Target: LytTr DNA-binding domain-containing protein from Spirosomataceae, possibly a single domain of it: MTRTKYPESKEILCLQADVNYTIFHLIGGRKMISSSTLKRYVESPNFKSFLQINRGTLVNPNYIRKVISIGNQKHIILNNGQEVLVSRRRLTVLDNLKN

Starting nanobody, numbered sequentially along the chain: QVQLVESGGGLVQAGGSLRLSCAVSGRSKNLKTMGWFRQAPGKEREFVAGINKNTGYAYVADSAKGRFTISRDNAKNSVYLQMDSLKPEDTALYYCAASTKELTDDGPLLFFVDYWGQGTQVTVSS

Predicted starting complex, target first:
């Protein structure tokens, strides 16, 4: 019997909430869809090192290429080119990133 | 390389039936799971049904259980969604999806989507 397992953390760029589902954005442009909400993964020890940069996005900091400012907003650019807004309430999660 | 083409959508009265088809073209030998997702206006895409091509093991989402049946015809490289007792809330764009991994529900249901179709519209009038 072959079972689908969760991708390893090193394969995951970010998790995004999709109403009733969570989308895992993987290296190589692939996706996995989970029937669980983002909250499950935010609370999981397996994702303790990931950063929740807005209500709907949990990011693997190892794949943050850079942080940019546009006006008084900050955006994260991931290694795959995705741009994700950092909510104003969560700007302090960026304080722990290595330069 | 792999293309998924849906057909069979349309307008139907509540209580009616439709049969959706998804034909696979291209290099399909590594596909292990096919399924259907749907996206209603103003809502996000949600899982409807999936089937393992080799074993025929099938799973239907709770919202469609008892009304929808997924089946496969490996000789025609096709997957079907029979939709009975349709309701206005079933109105959506229905997408065929395919994976090189088997469908599993060890914990949350996980469906690795490697390929998407373009979608076929289903509209159920009251």
């Amino acid at each position: 019997m072959t079972r689908t397992k969760y991708p390893e953390s090193k394969e995951i760029l970010c998790l995004q909430a999709d109403v009733n589902y969570t989308i895992f954005h993987l290296i190589g442009g692939r996706k996995m869809i989970s029937s669980s909400t983002l909250k499950r993964y935010v609370e999981s020890p397996n994702f303790k090192s990931f950063l929740q940069i807005n209500r709907g996005t949990l990011v693997n900091p190892n794949y943050i290429r850079k942080v940019i400012s546009i006006g008084n907003q900050k955006h994260i650019i991931l290694n795959n080119g995705q741009e994700v807004l950092v909510s104003r309430r969560r700007l302090t999660v960026l304080d722990n990133l290595k330069n | 390389q792999v293309q998924l083409v849906e057909s069979g959508g349309g307008l139907v009265q509540a209580g009616g039936s439709l049969r959706l088809s998804c034909a696979v073209s291209g290099r399909s030998k590594n596909l292990k799971t096919m399924g259907w997702f749907r996206q209603a206006p103003g809502k996000e895409r949600e899982f409807v049904a999936g089937i393992n091509k080799n074993t025929g093991y099938a799973y239907v989402a709770d919202s469609a259980k008892g009304r929808f049946t997924i089946s496969r015809d490996n000789a025609k490289n096709s997957v079907y969604l029979q939709m009975d007792s349709l309701k206005p809330e079933d109105t959506a764009l229905y997408y065929c999806a395919a994976s090189t991994k088997e469908l599993t529900d060890d914990g949350p249901l996980l469906f690795f989507v490697d390929y998407w179709g373009q979608g076929t519209q289903v509209t159920v009038s009251s």

All structures and outcomes here are computed rather than measured, with each effect judged by comparing predicted complexes.

## Candidate 1: position 103

What does Leu103→Tyr do to the starting design, the first incumbent? This CDR3 leucine has no stable contact with the target.

Result: The candidate ranks worse. It has no reliable pose, so contacts cannot explain why.

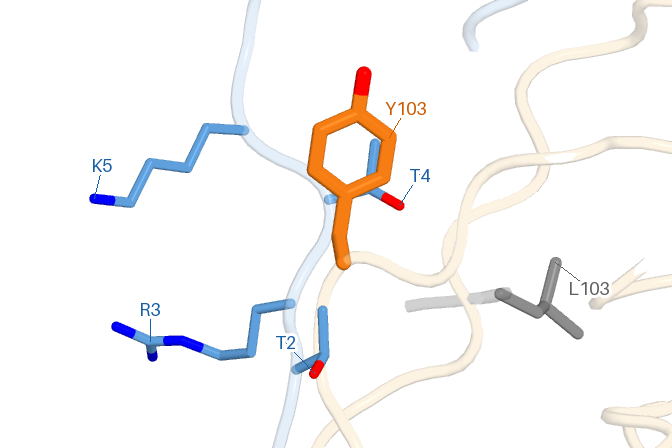
Leu103→Tyr overlaid on the earlier pose near target Arg3, Thr4 and Lys5, with the old side chain gray, the new one orange and the target blue. Dashes in these pictures mark polar contacts in a single prediction; the discussion ignores those that don't recur across predictions.

## Candidate 2: positions 110 and 114

How does Leu110→Thr + Asp114→Ser fare in CDR3? Leu110 rests against target Lys5, Tyr6, Met32 and Ser34, while Asp114 grazes Arg30.

Result: The pair scores below the incumbent, and its placement is uncertain. Small, polar threonine may fill leucine's space poorly, but either edit could be responsible.

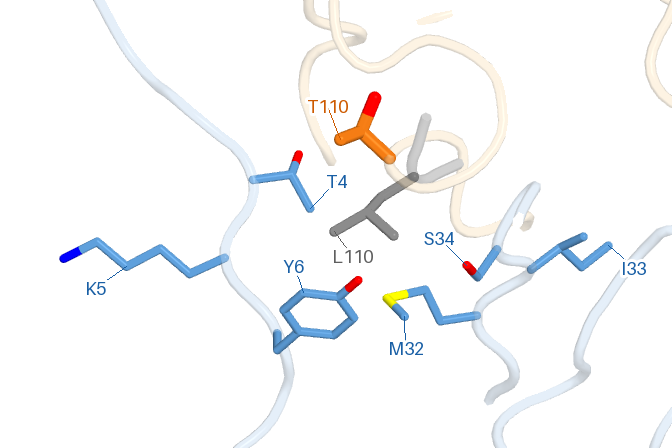
Leu110→Thr overlaid on the earlier pose near target Tyr6, Met32 and Ser34.

## Candidate 3: position 108

What follows from Pro108→Ala? This CDR3 proline lies against target Ser36 and Arg40.

Result: The edit is predicted to be deleterious, leaving no dependable pose. In this setting, proline's ring may supply useful contact or stiffen the loop.

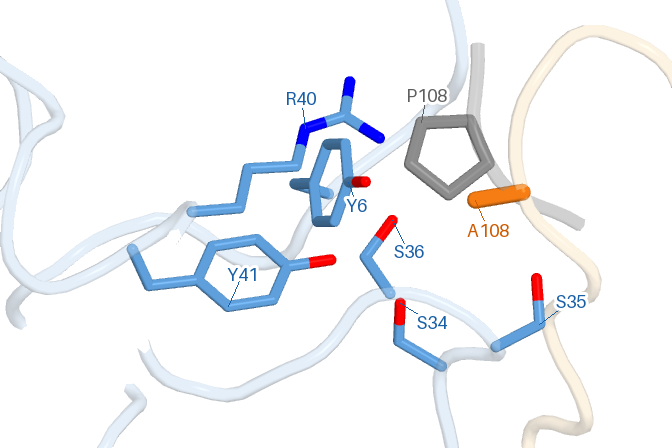
Pro108→Ala near target Ser36 and Arg40.

## Candidate 4: position 113

What is the effect of Val113→Gln? This CDR3 valine forms a backbone-to-backbone hydrogen bond with target Lys31.

Result: Binding is predicted to weaken, and the pose is unresolved. Glutamine could make the same bond, but branched valine may better support the extended backbone it requires.

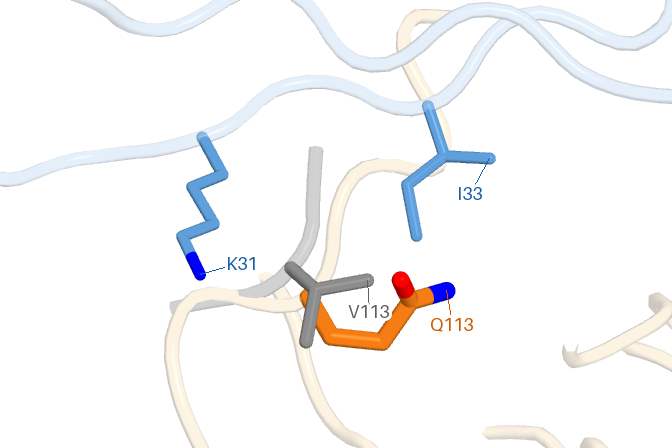
Val113→Gln overlaid on the earlier pose near target Lys31 and Ile33.

## Candidate 5: positions 107 and 112

How does Gly107→Asn + Phe112→Tyr compare? In CDR3, Gly107 makes no lasting target contact, and Phe112 sits against target Leu26 and Met32.

Result: The candidate ranks far better and becomes the incumbent. Tyr112 keeps both contacts, reaches target Pro7 and hydrogen-bonds to the backbone of Lys5, while Asn107 only brushes Arg40. Adding a hydroxyl while keeping the ring plausibly helps, though neither edit is tested alone.

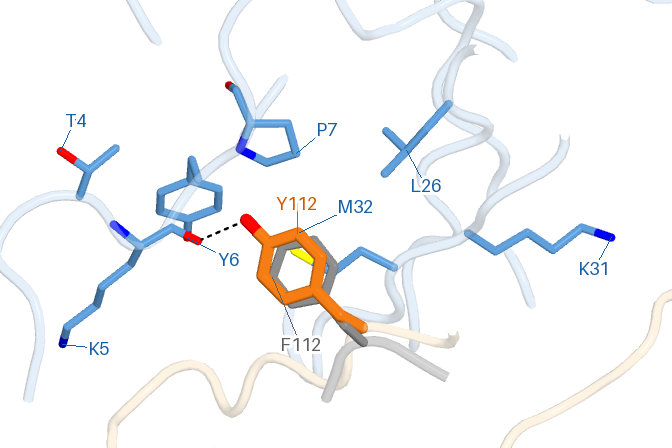
Phe112→Tyr near target Lys5, Pro7, Leu26 and Met32.

## Candidate 6: positions 59, 112 and 113

What comes of Tyr59→Phe + Tyr112→Arg + Val113→Pro? Tyr59, in CDR2, skims target Tyr21 and Ser35. Tyr112 touches Pro7, Leu26 and Met32 and bonds to Lys5, while Val113 pairs with the Lys31 backbone.

Result: This set scores far below the incumbent, with no trustworthy pose. Proline lacks the amide hydrogen used in strand pairing, and arginine puts charge on a nonpolar patch; either could contribute.

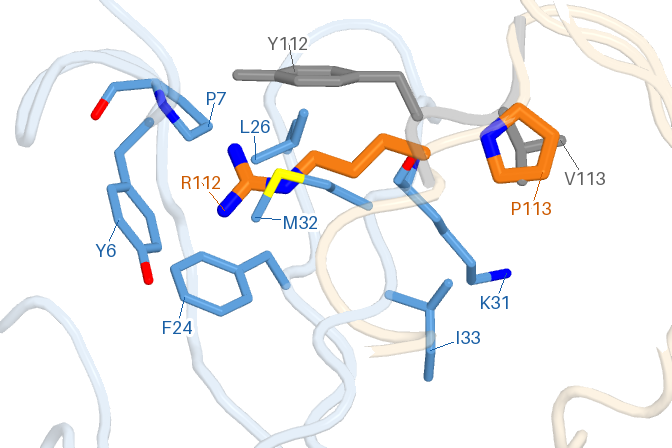
Tyr112→Arg + Val113→Pro overlaid on the earlier pose near target Leu26, Lys31 and Met32.

## Candidate 7: positions 59, 108 and 109

Where does Tyr59→Leu + Pro108→Leu + Leu109→Gly rank? Tyr59 lightly touches target Tyr21 and Ser35, and Pro108 meets Ser35, Ser36 and Arg40. The backbone of Leu109, in CDR3, hydrogen-bonds to Ser35.

Result: It ranks far worse and cannot be placed reliably. Losing proline and gaining glycine may loosen this stretch, although the three effects cannot be separated.

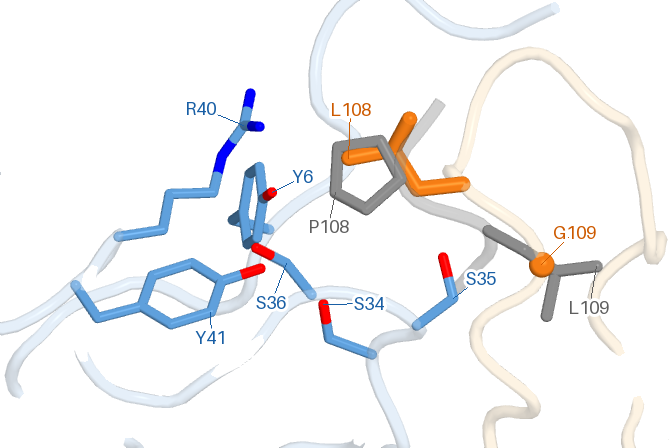
Pro108→Leu + Leu109→Gly overlaid on the earlier pose near target Ser35, Ser36 and Arg40.

## Candidate 8: position 103

What does Leu103→Tyr do with Asn107 and Tyr112 in place? The leucine still has no regular target partner.

Result: The edit is predicted to be strongly deleterious. Tyr103 only grazes target Thr4, and the pose moves. Binder Asn107 gains a hydrogen bond to Ser34, among other new contacts, but Asp106 loses its salt bridge to Lys5 and Pro108 leaves Ser36. The losses apparently outweigh the gains.

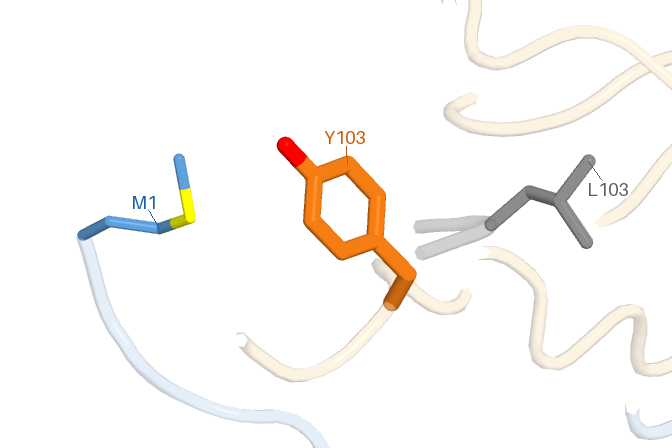
Leu103→Tyr near target Met1, with the old binder overlaid on the new pose.

## Candidate 9: position 104

How does Thr104→Tyr fare? This CDR3 threonine has no consistent contact with the target.

Result: Scoring above the incumbent, this candidate replaces it. Tyr104 lies against target Arg3 and Thr4, the Glu102 backbone bonds to Thr4, and Asp106 switches its salt bridge from Lys5 to Arg3. The broad ring probably gives the target's N-terminal segment a surface to settle on.

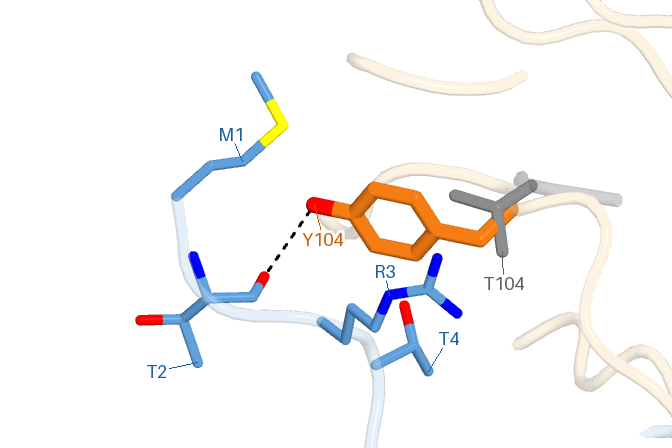
Thr104→Tyr near target Arg3 and Thr4.

## Candidate 10: positions 104, 106 and 110

What happens with Tyr104→Leu + Asp106→Tyr + Leu110→Phe? Tyr104 contacts target Arg3 and Thr4, Asp106 forms the Arg3 salt bridge, and Leu110 nestles among Thr4, Tyr6, Met32 and Ser34.

Result: Binding is predicted to weaken sharply, and no clear pose emerges. The lost ring, the lost charge or crowding at 110 could each matter.

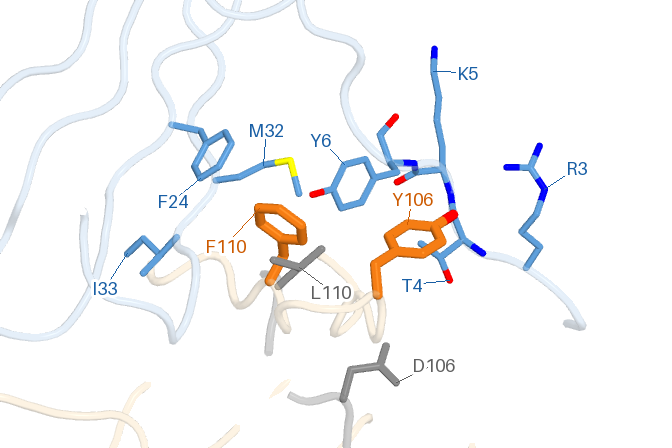
Leu110→Phe + Asp106→Tyr near target Arg3, Tyr6 and Met32.

## Candidate 11: position 103

What does Leu103→Tyr do next to Tyr104? The leucine remains without a stable target contact.

Result: The candidate ranks far worse. In a shifted pose, Tyr103 meets target Thr4, Lys5 and Met32, and Tyr59 bonds to the Asn20 backbone. However, the Asp106 salt bridge to Arg3 and the Pro108 contact with Ser36 disappear. Accommodating the ring seems to cost more than it returns here.

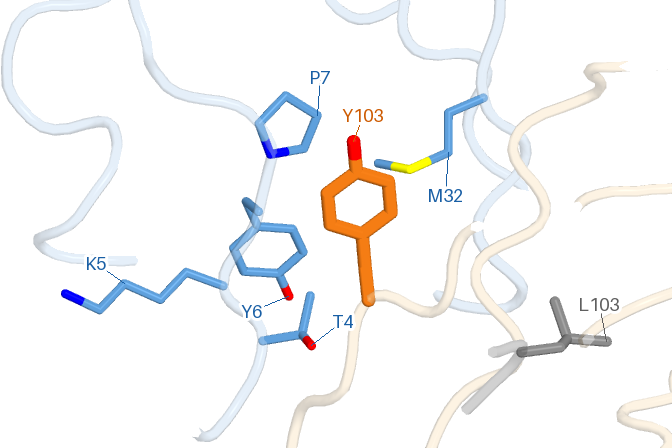
Leu103→Tyr near target Thr4, Lys5 and Met32, with the old binder overlaid on the new pose.

## Candidate 12: position 112

What does Tyr112→Arg do alone? The tyrosine touches target Thr4, Leu26 and Met32 and hydrogen-bonds to the Lys5 backbone.

Result: It scores far below the incumbent, with no settled pose. A flexible, positive side chain probably suits neither the nonpolar patch nor the basic residues nearby. This edit could also account for much of candidate 6's drop.

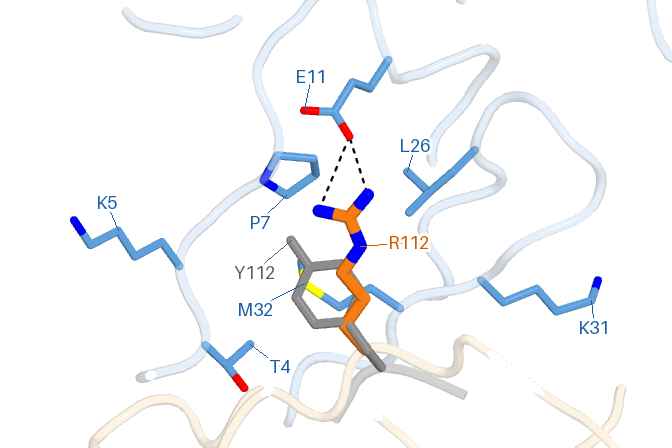
Tyr112→Arg near target Lys5, Leu26 and Met32.

## Candidate 13: positions 59, 104 and 106

How does Tyr59→Asn + Tyr104→Ser + Asp106→Thr compare? Tyr59 brushes target Tyr21 and Ser35, Tyr104 covers Arg3 and Thr4, and Asp106 pairs with the charge of Arg3.

Result: The combination is predicted to be highly deleterious, and its pose is uncertain. It removes two side chains that hold Arg3, a plausible cause, though the edit at 59 may contribute.

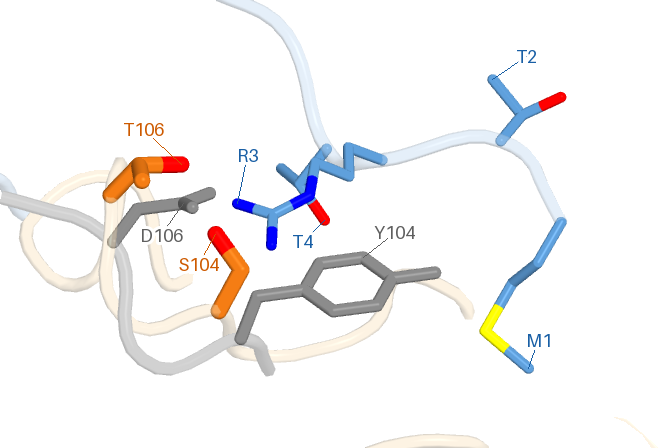
Asp106→Thr + Tyr104→Ser overlaid on the earlier pose near target Arg3 and Thr4.

## Candidate 14: position 106

What is the effect of Asp106→Tyr by itself? The aspartate lies against target Arg3 and forms a salt bridge with it.

Result: Predicted binding weakens greatly, and the binder finds no reliable placement. This basic segment likely prefers a small acid to a bulky, neutral ring.

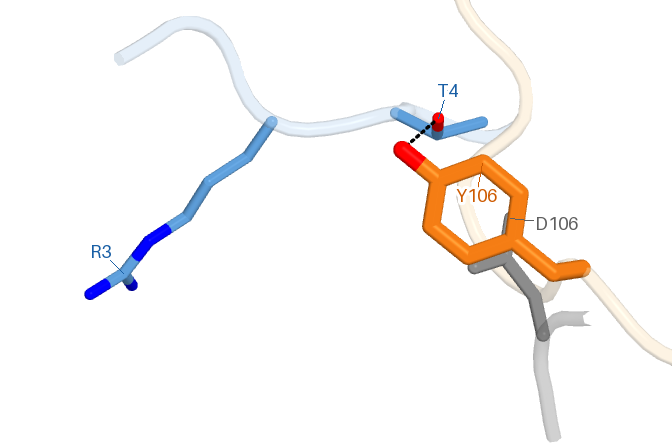
Asp106→Tyr near target Arg3 and Thr4.

## Candidate 15: position 102

What follows from Glu102→Asp? This CDR3 glutamate hydrogen-bonds through its backbone to target Thr4.

Result: The edit ranks worse. Asp102 has no lasting target contact, and Tyr104 and Asp106 both trade Arg3 for Lys5. Since the charge is unchanged, the shorter side chain may act by altering the loop's shape.

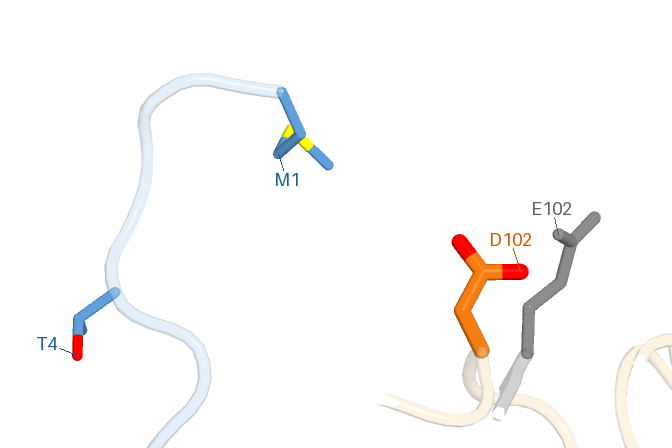
Glu102→Asp near target Met1 and Thr4.

## Candidate 16: positions 103, 108 and 113

Where does Leu103→Tyr + Pro108→Ala + Val113→Ile rank? Leu103 has no steady partner, Pro108 meets target Ser35, Ser36 and Arg40, and Val113 pairs with the Lys31 backbone.

Result: The trio scores far above the incumbent and takes its place. The pose shifts, with Tyr103 set against target Lys5, Tyr6, Pro7 and Met32. Ala108 makes only light contacts, and Ile113 keeps the Lys31 bond. Tyr104 gains a backbone bond with Lys5 and framework Asp62 bonds to Asn20, while Glu102 releases Thr4.

Tyr103 and Ala108 each ranked worse alone in earlier designs. Perhaps removing proline lets the loop seat the tyrosine, but no single edit can be credited.

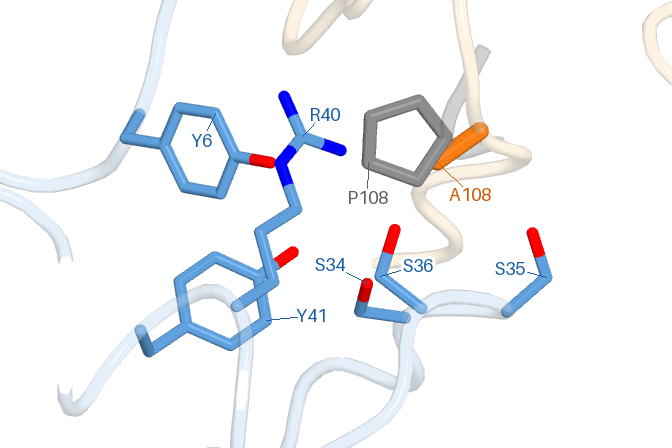
Pro108→Ala near target Ser34, Ser35, Ser36 and Arg40.

## Candidate 17: positions 103, 111 and 112

What comes of Tyr103→Leu + Phe111→Tyr + Tyr112→Phe? Tyr103 touches target Lys5, Tyr6, Pro7 and Met32, and Phe111, in CDR3, pairs with the Ile33 backbone. Tyr112 now contacts Leu26, Arg30 and Met32 and hydrogen-bonds to Arg30.

Result: The candidate ranks far worse, without a dependable pose. Losing the ring at 103 or the hydroxyl at 112 may explain this, as may the added polarity at 111.

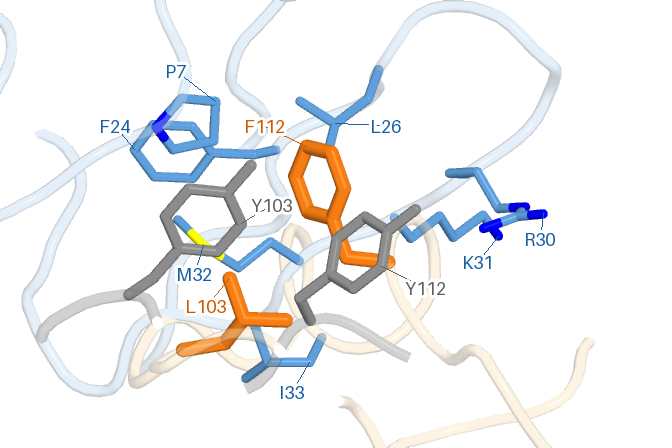
Tyr112→Phe + Tyr103→Leu overlaid on the earlier pose near target Pro7, Arg30 and Met32.

## What the target wants

The best design is candidate 16, which ranks far better than the start and has a confidently predicted interface. It carries Leu103→Tyr + Thr104→Tyr + Gly107→Asn + Pro108→Ala + Phe112→Tyr + Val113→Ile.

Final sequence: QVQLVESGGGLVQAGGSLRLSCAVSGRSKNLKTMGWFRQAPGKEREFVAGINKNTGYAYVADSAKGRFTISRDNAKNSVYLQMDSLKPEDTALYYCAASTKEYYDDNALLFYIDYWGQGTQVTVSS

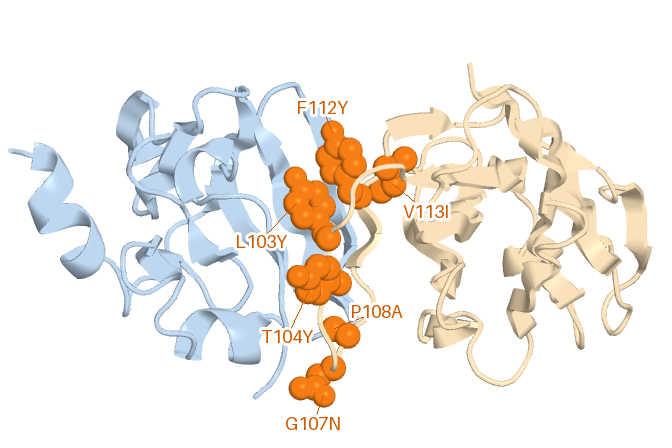
The final complex, with the target pale blue, the binder pale orange and side chains that differ from the start as orange spheres.

The predictions favor a CDR3 that pairs with the target like an extra strand: the backbones of binder residues 109, 111 and 113 bond to target Ser35, Ile33 and Lys31. Branched, nonpolar valine or isoleucine suits 113. Around target Met32, the favored side chains are leucine at 110 and tyrosine at 112, which offers both a ring and a hydrogen bond.

For the target's basic N-terminal segment, the predictions favor tyrosine at 104 and aspartate at 106, which finally bonds to the Arg3 backbone. Tyrosine at 103 is favored only in the company of Ala108 and Ile113. Binder Asp105 forms a salt bridge with target Arg40, framework Phe37 and Phe47 cover Ile33, and Tyr59 and Asp62 bond to Asn20, though no edit tests these residues singly.

The predictions argue against arginine at 112, tyrosine at 106, glutamine at 113, aspartate at 102, and either Tyr103 or Ala108 introduced alone. Proline at 113, glycine at 109 and threonine or phenylalanine at 110 also look unfavorable, but appear only alongside other edits.